Editing a nanobody against dynein light chain Tctex-type 3

The site on dynein light chain Tctex-type 3, from Clupeocephala, posed a problem of mixed chemistry. A helix carrying acidic, basic and hydrophobic side chains lay beside a strand with exposed backbone groups, an arginine and a tryptophan. A binder at such a surface has to cover the greasy parts without leaving charges or hydrogen-bonding groups buried and unpaired.

The target sequence was: IMEHLGHEYCLKSHGKCIEGIIGGVDYSQNKVNQWTASIVEHTLTQLVKQGKPFKYIVNCAVMQKSGAGLHTANSCYWDTTTDGSCTVRWENRTMYCVVSVFAVAIAL

The starting binder, a 116-residue nanobody (VHH), was: QVQLQESGGGLVQAGGSLRLSCVASGRSISDDTMVWFRQAPGKERKFVAAIYGGATADAESVKGRFTISRDNAKNTVHLQMNSLKPEDTAVYYCHSYDDDNGEHYWGKGTQVTVSS

Predicted structure:
């Protein structure tokens, strides 16, 4: 439907972003806030580079693996023909990461 | 040369579970974007779930119920389907995208039928 938010593009582009920032590291409480902010910033930068007329909301959660599960959900009431979202889930041995992107078309 | 073979489909009652497998031959899929699509009779093929490296994404209609995973040692991708609903009835296709060559590969599909 929306090519720039197609699930394959979303997975590859935003998955690379997550992997580039935290893919090679173990969970660190001292750094996780910085990592979370960096992931959001890089994700948003890649979206904006496409030059499409959208407003974006990006949410990122990073959680240490400690035996507890991580569950997320999103729900939107909008124009499904023009607006869209995608969620990328990532994990390594020590942590989970979830990035959700929401794109709302600008009429102007 | 490159072949994708799905398996694990079948008939199941609503609320049940199935595990689909897609075995690749002819190349390693470890660096590919691997995708499950499904197609109900008379409808367009729709995205279900995808995996690339350590990252996954899934369609809202299956979120929380289906889990995609990969076993690189066996060159295989799985789709664990839980809490199945009649609307999940479709032929499920495995798809591989080789980003380096721009090539798309499709399996022949496996039928999943969920009865009420």

Every structure here, and every gain, loss or tie, was computed rather than measured. Residues are numbered sequentially along each chain, without an antibody numbering scheme.

In the starting model, most contacts came from CDR2. Binder Tyr52 and Ala57 rested on the target helix, Gly54 and Thr56 made backbone hydrogen bonds to the strand, Ala55 lay against target Trp90, and binder Asp58 paired with target Arg89. Binder Val35, Phe47 and Asp99 met target Glu8, His7 and Lys12, respectively, while binder Lys63 sat near the like charge of Arg89. Each step was made on the best design so far, called the baseline, and compared with it.

In step 1, the A50N substitution was predicted to reduce affinity for the target. Binder Ala50, in CDR2, had only grazed target Leu11. The asparagine variant could not be placed reliably, so there were no new contacts to read. A larger, polar amide may have been a poor neighbor for the leucine, and alanine stayed.

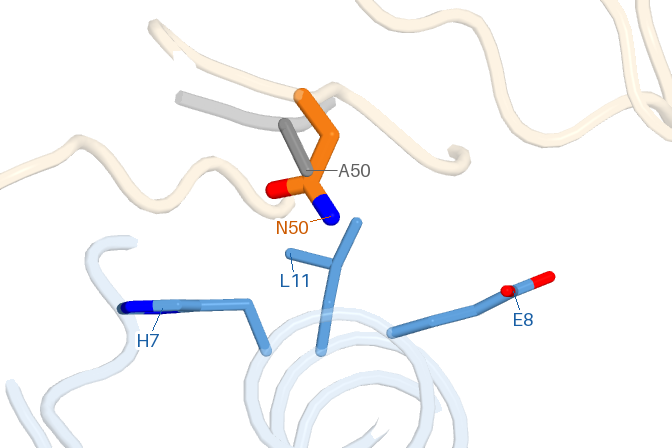
A50N is shown with target His7, Glu8 and Leu11, with the old side chain in gray, the new one in orange and target residues in blue. Throughout, dashed lines are the polar contacts of just the one model drawn; a bond that most other predictions lack is treated as absent in the text.

In step 2, the A55M variant was modelled to bind the target worse. Binder Ala55, in CDR2, had sat against target Trp90, and with methionine no dependable arrangement of the complex emerged. Methionine often suits an aromatic neighbor, so a lack of room seemed likelier than a chemical mismatch. The edit was dropped.

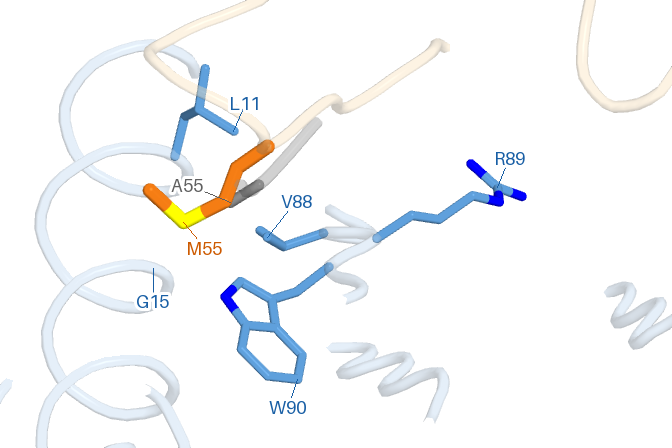
A55M is shown with target Leu11, Gly15, Val88, Arg89 and Trp90.

In step 3, the computed affinity of the T33W variant came out behind the baseline. Binder Thr33, in CDR1, had brushed target Leu11 and Lys12. A light contact can look like a gap waiting to be filled, but tryptophan left the binder's position uncertain, perhaps because the indole was too bulky. Threonine was retained.

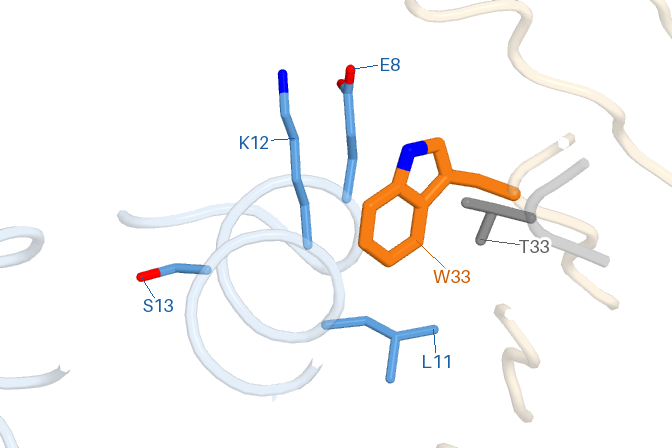
T33W is shown with target Glu8, Leu11, Lys12 and Ser13.

In step 4, Y52D was expected to weaken the complex. Binder Tyr52, in CDR2, had lain across target Leu11, Lys12 and Lys16, and the aspartate variant gave no trustworthy binding geometry. An acid near lysines sounds attractive, but lysine also has a long hydrocarbon stem. The ring probably covered those stems and the leucine in a way a short carboxylate could not, and it stayed in the baseline.

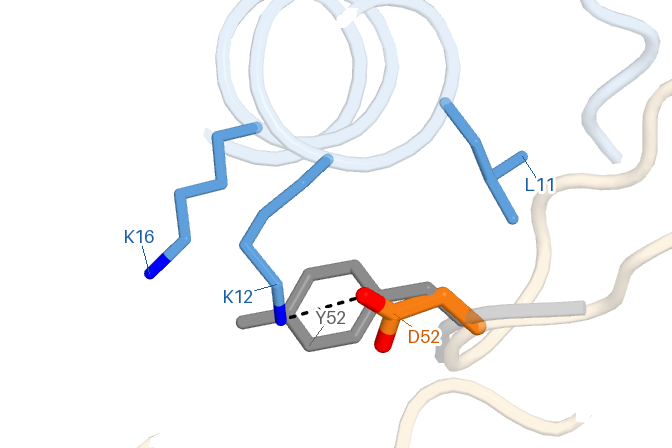
Y52D is shown with target Leu11, Lys12 and Lys16.

In step 5, G54R, taken on its own, appeared to favor predicted binding by a large margin. Binder Gly54, in CDR2, had made a backbone-to-backbone hydrogen bond with target Glu91. Arginine instead formed a salt bridge with target Glu19, hydrogen-bonded to the backbone of Gly23 and leaned on Trp90. Elsewhere, binder Thr33 gained contact with target Glu8, and binder Ala57 eased away from target Leu11.

Arginine's reach and its flat, charged, hydrogen-donating tip plausibly explained the gain, since they suit an acid, a backbone carbonyl and an aromatic ring all at once. G54R became the baseline.

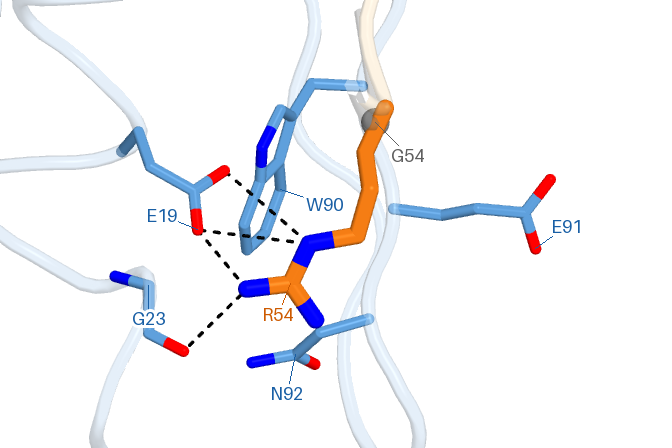
G54R is shown with target Glu19, Gly23, Trp90, Glu91 and Asn92.

In step 6, the R54L/A55Y substitutions were predicted to reduce affinity sharply. The variant had no convincing placement on the target. Leucine could not have reproduced the polar bonds from binder Arg54 to target Glu19 and Gly23. Tyrosine may also have crowded the spot where binder Ala55 now lightly touched target Leu11, Gly15, Val88, Arg89 and Trp90. The loss could not be divided between these CDR2 edits, and neither was kept.

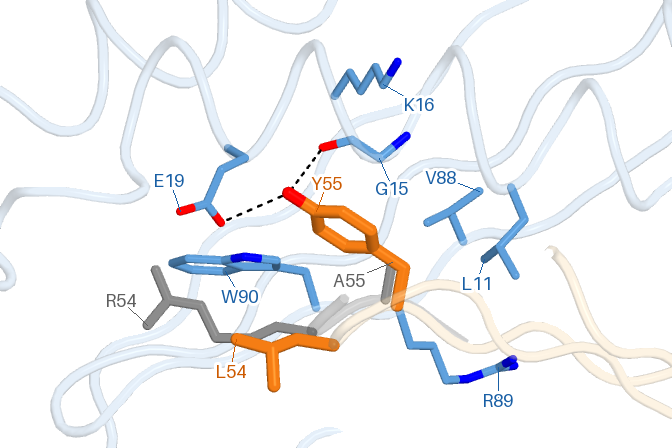
R54L/A55Y is shown with target Leu11, Gly15, Lys16, Glu19, Val88, Arg89 and Trp90.

In step 7, the V35Y/T56D variant was modelled to bind worse. In CDR1, binder Tyr35 kept valine's contact with target Glu8 and added a hydrogen bond to it. In CDR2, binder Asp56 kept the backbone bond to target Arg89 and added packing and a salt bridge. Binder Thr33 lost its contact with Glu8, but overall the interface looked richer, so the contacts did not explain the decline. Both edits were discarded.

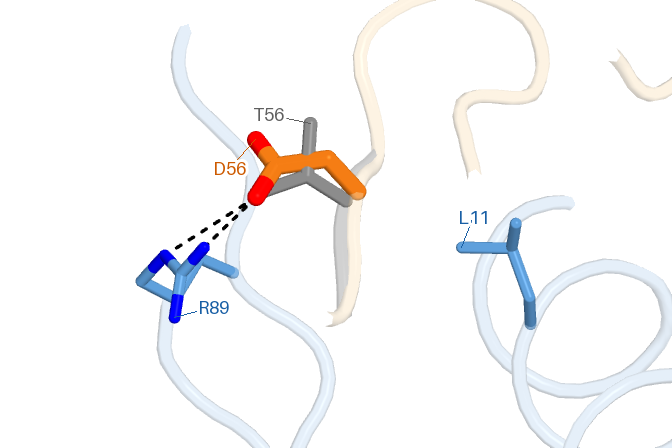
The T56D edit is shown with target Leu11 and Arg89.

In step 8, the computed affinity of the A50I/A55E variant fell far behind the baseline. Both CDR2 alanines had skimmed target Leu11, with binder Ala55 also close to target Gly15 and the strand. The variant's docking was too uncertain to interpret. Together with steps 1, 2 and 6, this suggested that these positions had little spare room, although the separate effects of isoleucine and glutamate were unknown. The alanines remained.

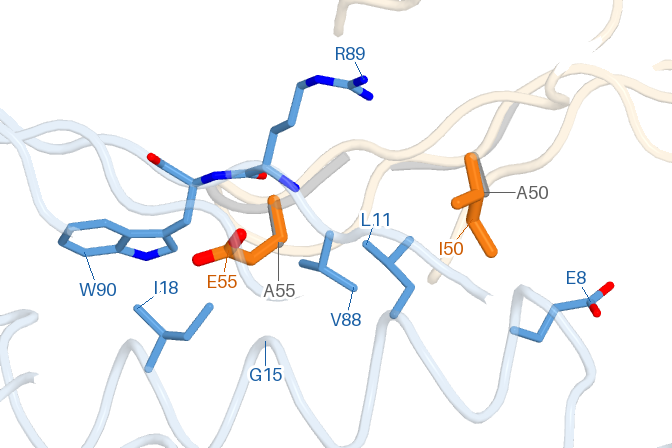
A50I/A55E is laid onto the earlier design's pose, with target Glu8, Leu11, Gly15, Ile18, Val88, Arg89 and Trp90.

In step 9, D58E was expected to leave the strength of the complex about unchanged. Binder Asp58, in CDR2, had formed a salt bridge with target Arg89, whereas the longer glutamate made only glancing contact with target Thr87 and Arg89. The bridge may have been worth little, as is common where water competes for surface charges. The baseline kept aspartate.

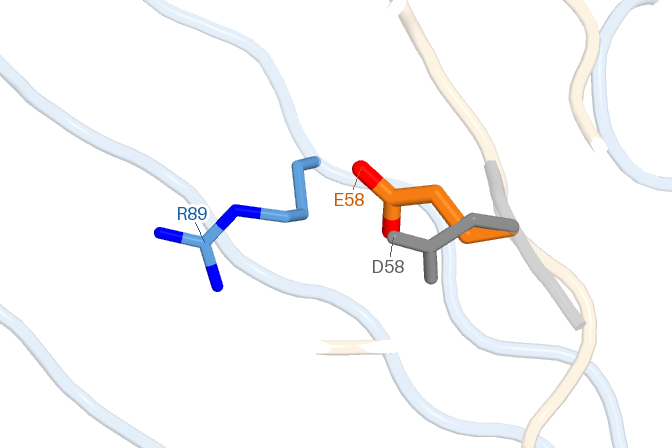
D58E is shown with target Arg89.

In step 10, T56S by itself appeared binding-neutral in the prediction. Binder Ser56 held the same backbone hydrogen bond to target Arg89 as threonine, which suggested that the missing methyl group mattered little. Binder Asp99 stopped packing against target Lys12 at no evident cost. The edit was not carried forward.

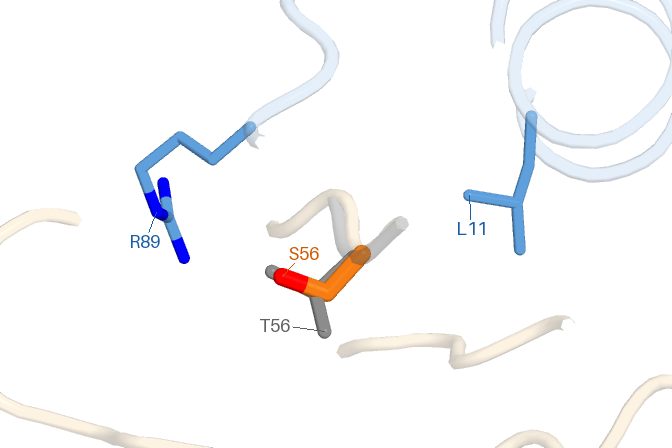
T56S is shown with target Leu11 and Arg89.

In step 11, the E103A substitution was predicted to be neutral for affinity. Binder position 103, in CDR3, had no consistent contact with the target as either glutamate or alanine, which fitted the result. The contact between binder Thr33 and target Glu8 disappeared without a noticeable penalty, and the baseline stood.

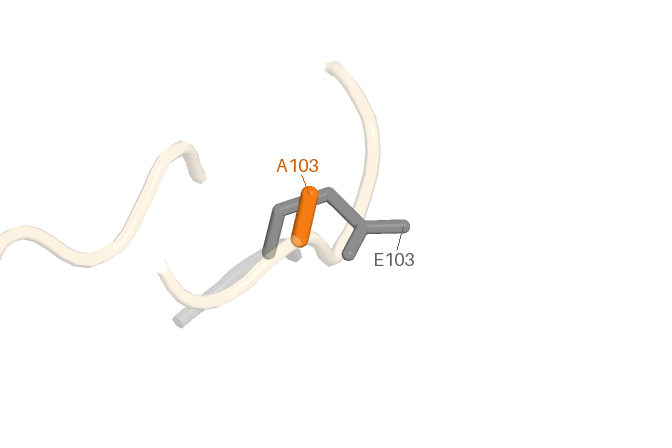
E103A is shown with no target residue near enough to be drawn.

In step 12, the T56Q variant was modelled to bind about as well as the baseline. Binder Gln56 preserved the backbone bond to target Arg89, lay against that residue and made a further hydrogen bond to it. A new hydrogen bond often just replaces one to water, which may be why nothing was gained. Threonine stayed.

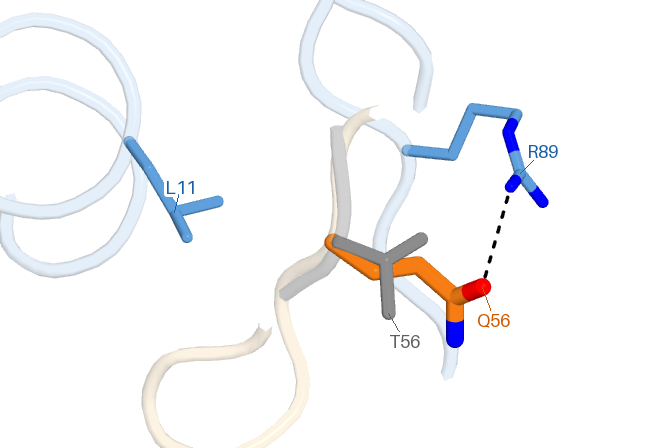
T56Q is shown with target Leu11 and Arg89.

In step 13, the computed affinity of the T56A/D58E variant came out even with the baseline. Binder Ala56 kept the backbone bond to target Arg89 and rested against it, and this time binder Glu58 preserved the salt bridge. The backbone of binder Ile68 also gained a hydrogen bond to Arg89, while binder Thr33 and Asp99 lost their packing against target Glu8 and Lys12. Glutamate had now tied both with and without the bridge, again suggesting a minor role for it. Neither edit was adopted.

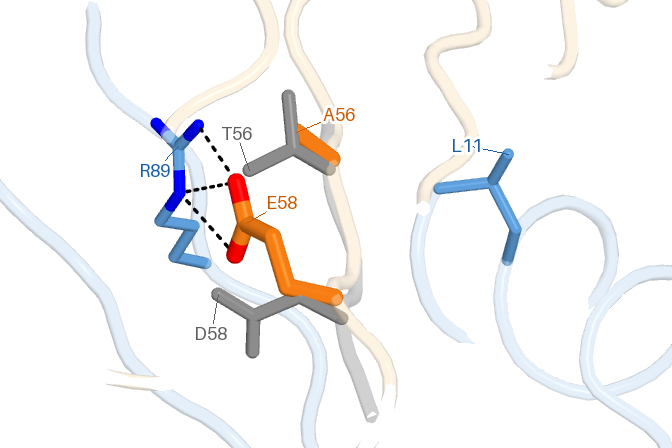
T56A/D58E is shown with target Leu11 and Arg89.

In step 14, T56L was expected to leave the complex about as stable as before. Binder Leu56, like threonine, engaged target Arg89 through a backbone hydrogen bond. Because that bond needs no particular side chain, it offered a likely reason for a hydrophobic residue doing as well as serine or glutamine. The baseline was unchanged.

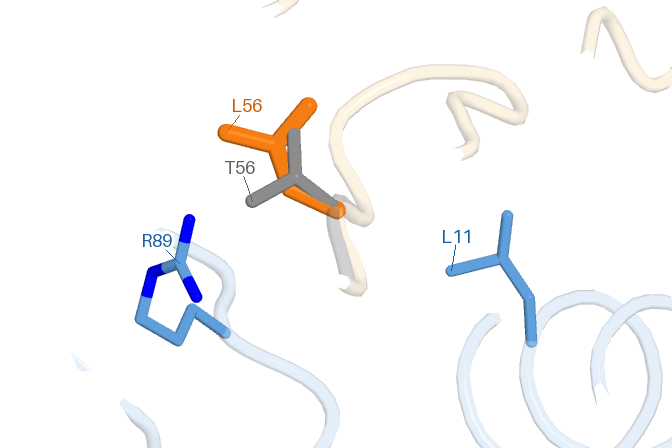
T56L is shown with target Leu11 and Arg89.

In step 15, D99E alone appeared neutral for predicted binding. Binder Asp99, in CDR3, had both touched target Lys12 closely and formed a salt bridge with it, and glutamate kept only the bridge. The flexible lysine could presumably meet an acid of either length. Aspartate was retained.

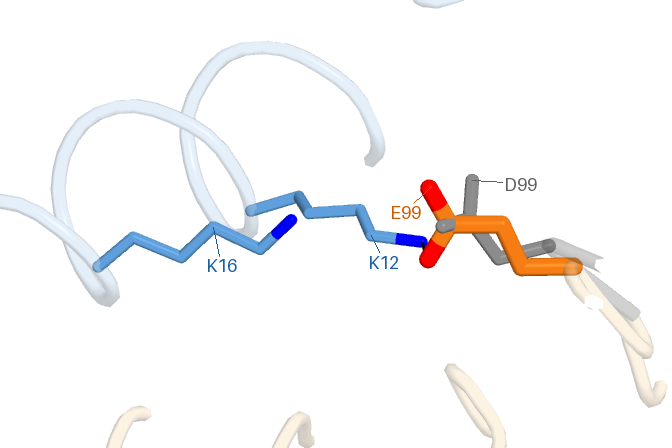
D99E is shown with target Lys12 and Lys16.

In step 16, the A57I/Y97E substitutions were predicted to enhance affinity. In CDR2, binder Ala57 had scarcely reached target Leu11 and Thr87, whereas isoleucine settled against target His7 and Leu11. In CDR3, binder Tyr97 had made no lasting contact, and glutamate put a negative charge near target Glu8. Binder Thr33 and Val35 lost their packing against Glu8, as did binder Asp99 against target Lys12.

Better hydrophobic coverage of the helix was a plausible source of the gain, since neighboring acids would normally repel. However, neither edit was tried alone, so the credit belonged to the pair. Both joined G54R in the baseline.

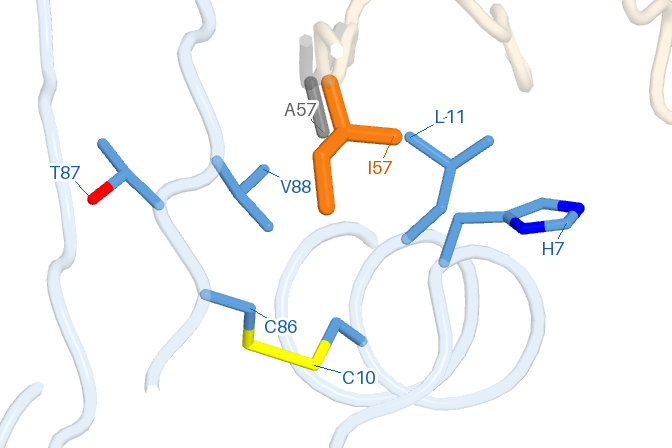
The A57I edit is shown with target His7, Cys10, Leu11, Cys86, Thr87 and Val88.

In step 17, the T56S variant of this new baseline was modelled to bind about equally well. The backbone bond from binder position 56 to target Arg89 persisted, so the methyl group still seemed dispensable with isoleucine next door. Serine was not taken forward.

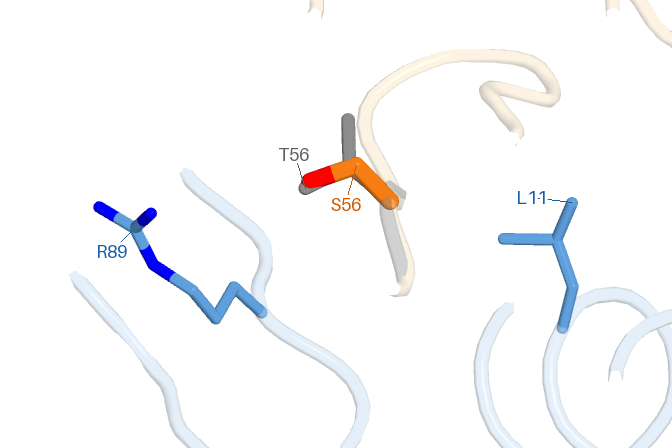
T56S is shown with target Leu11 and Arg89.

In step 18, the computed affinity of the D99N variant came out level with the baseline. The salt bridge from binder Asp99 to target Lys12 became a hydrogen bond from the neutral amide. A polar partner apparently served about as well as a charged one, and the baseline kept aspartate.

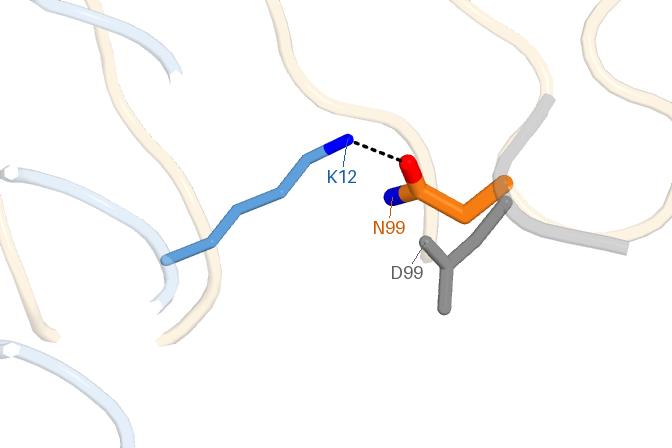
D99N is shown with target Lys12.

The best design overall carried G54R/A57I/Y97E. It was predicted to bind far better than the starting nanobody, with moderate confidence in the modelled interface.

Its sequence was: QVQLQESGGGLVQAGGSLRLSCVASGRSISDDTMVWFRQAPGKERKFVAAIYGRATIDAESVKGRFTISRDNAKNTVHLQMNSLKPEDTAVYYCHSEDDDNGEHYWGKGTQVTVSS

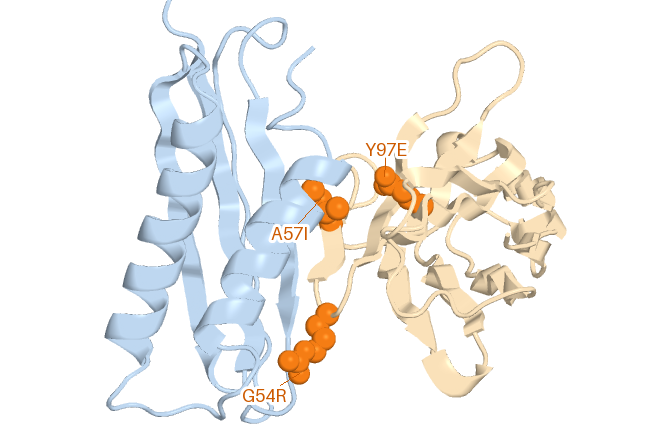
The whole final complex is shown with the target in pale blue, the binder in pale orange and the G54R/A57I/Y97E side chains as orange spheres.

For this target, the predictions favored an interface carried by CDR2. The clearest preference was for arginine at binder position 54, reaching target Glu19, Gly23 and Trp90. They also favored covering the helix, with the ring of binder Tyr52 over target Leu11, Lys12 and Lys16, and binder Ile57 against target His7 and Leu11. The support for Ile57 came only in company with Glu97, and framework Phe47, which also met His7, was never varied.

Binder position 56 held target Arg89 through its backbone and accepted several uncharged side chains. Position 58 took either acid, and position 99 took an acid or an amide facing target Lys12. The predictions argued against enlarging binder Ala50 or Ala55, putting tryptophan at 33, trading the ring at 52 for aspartate, or combining V35Y with T56D, and they gave no reward to variants that added contacts around target Arg89.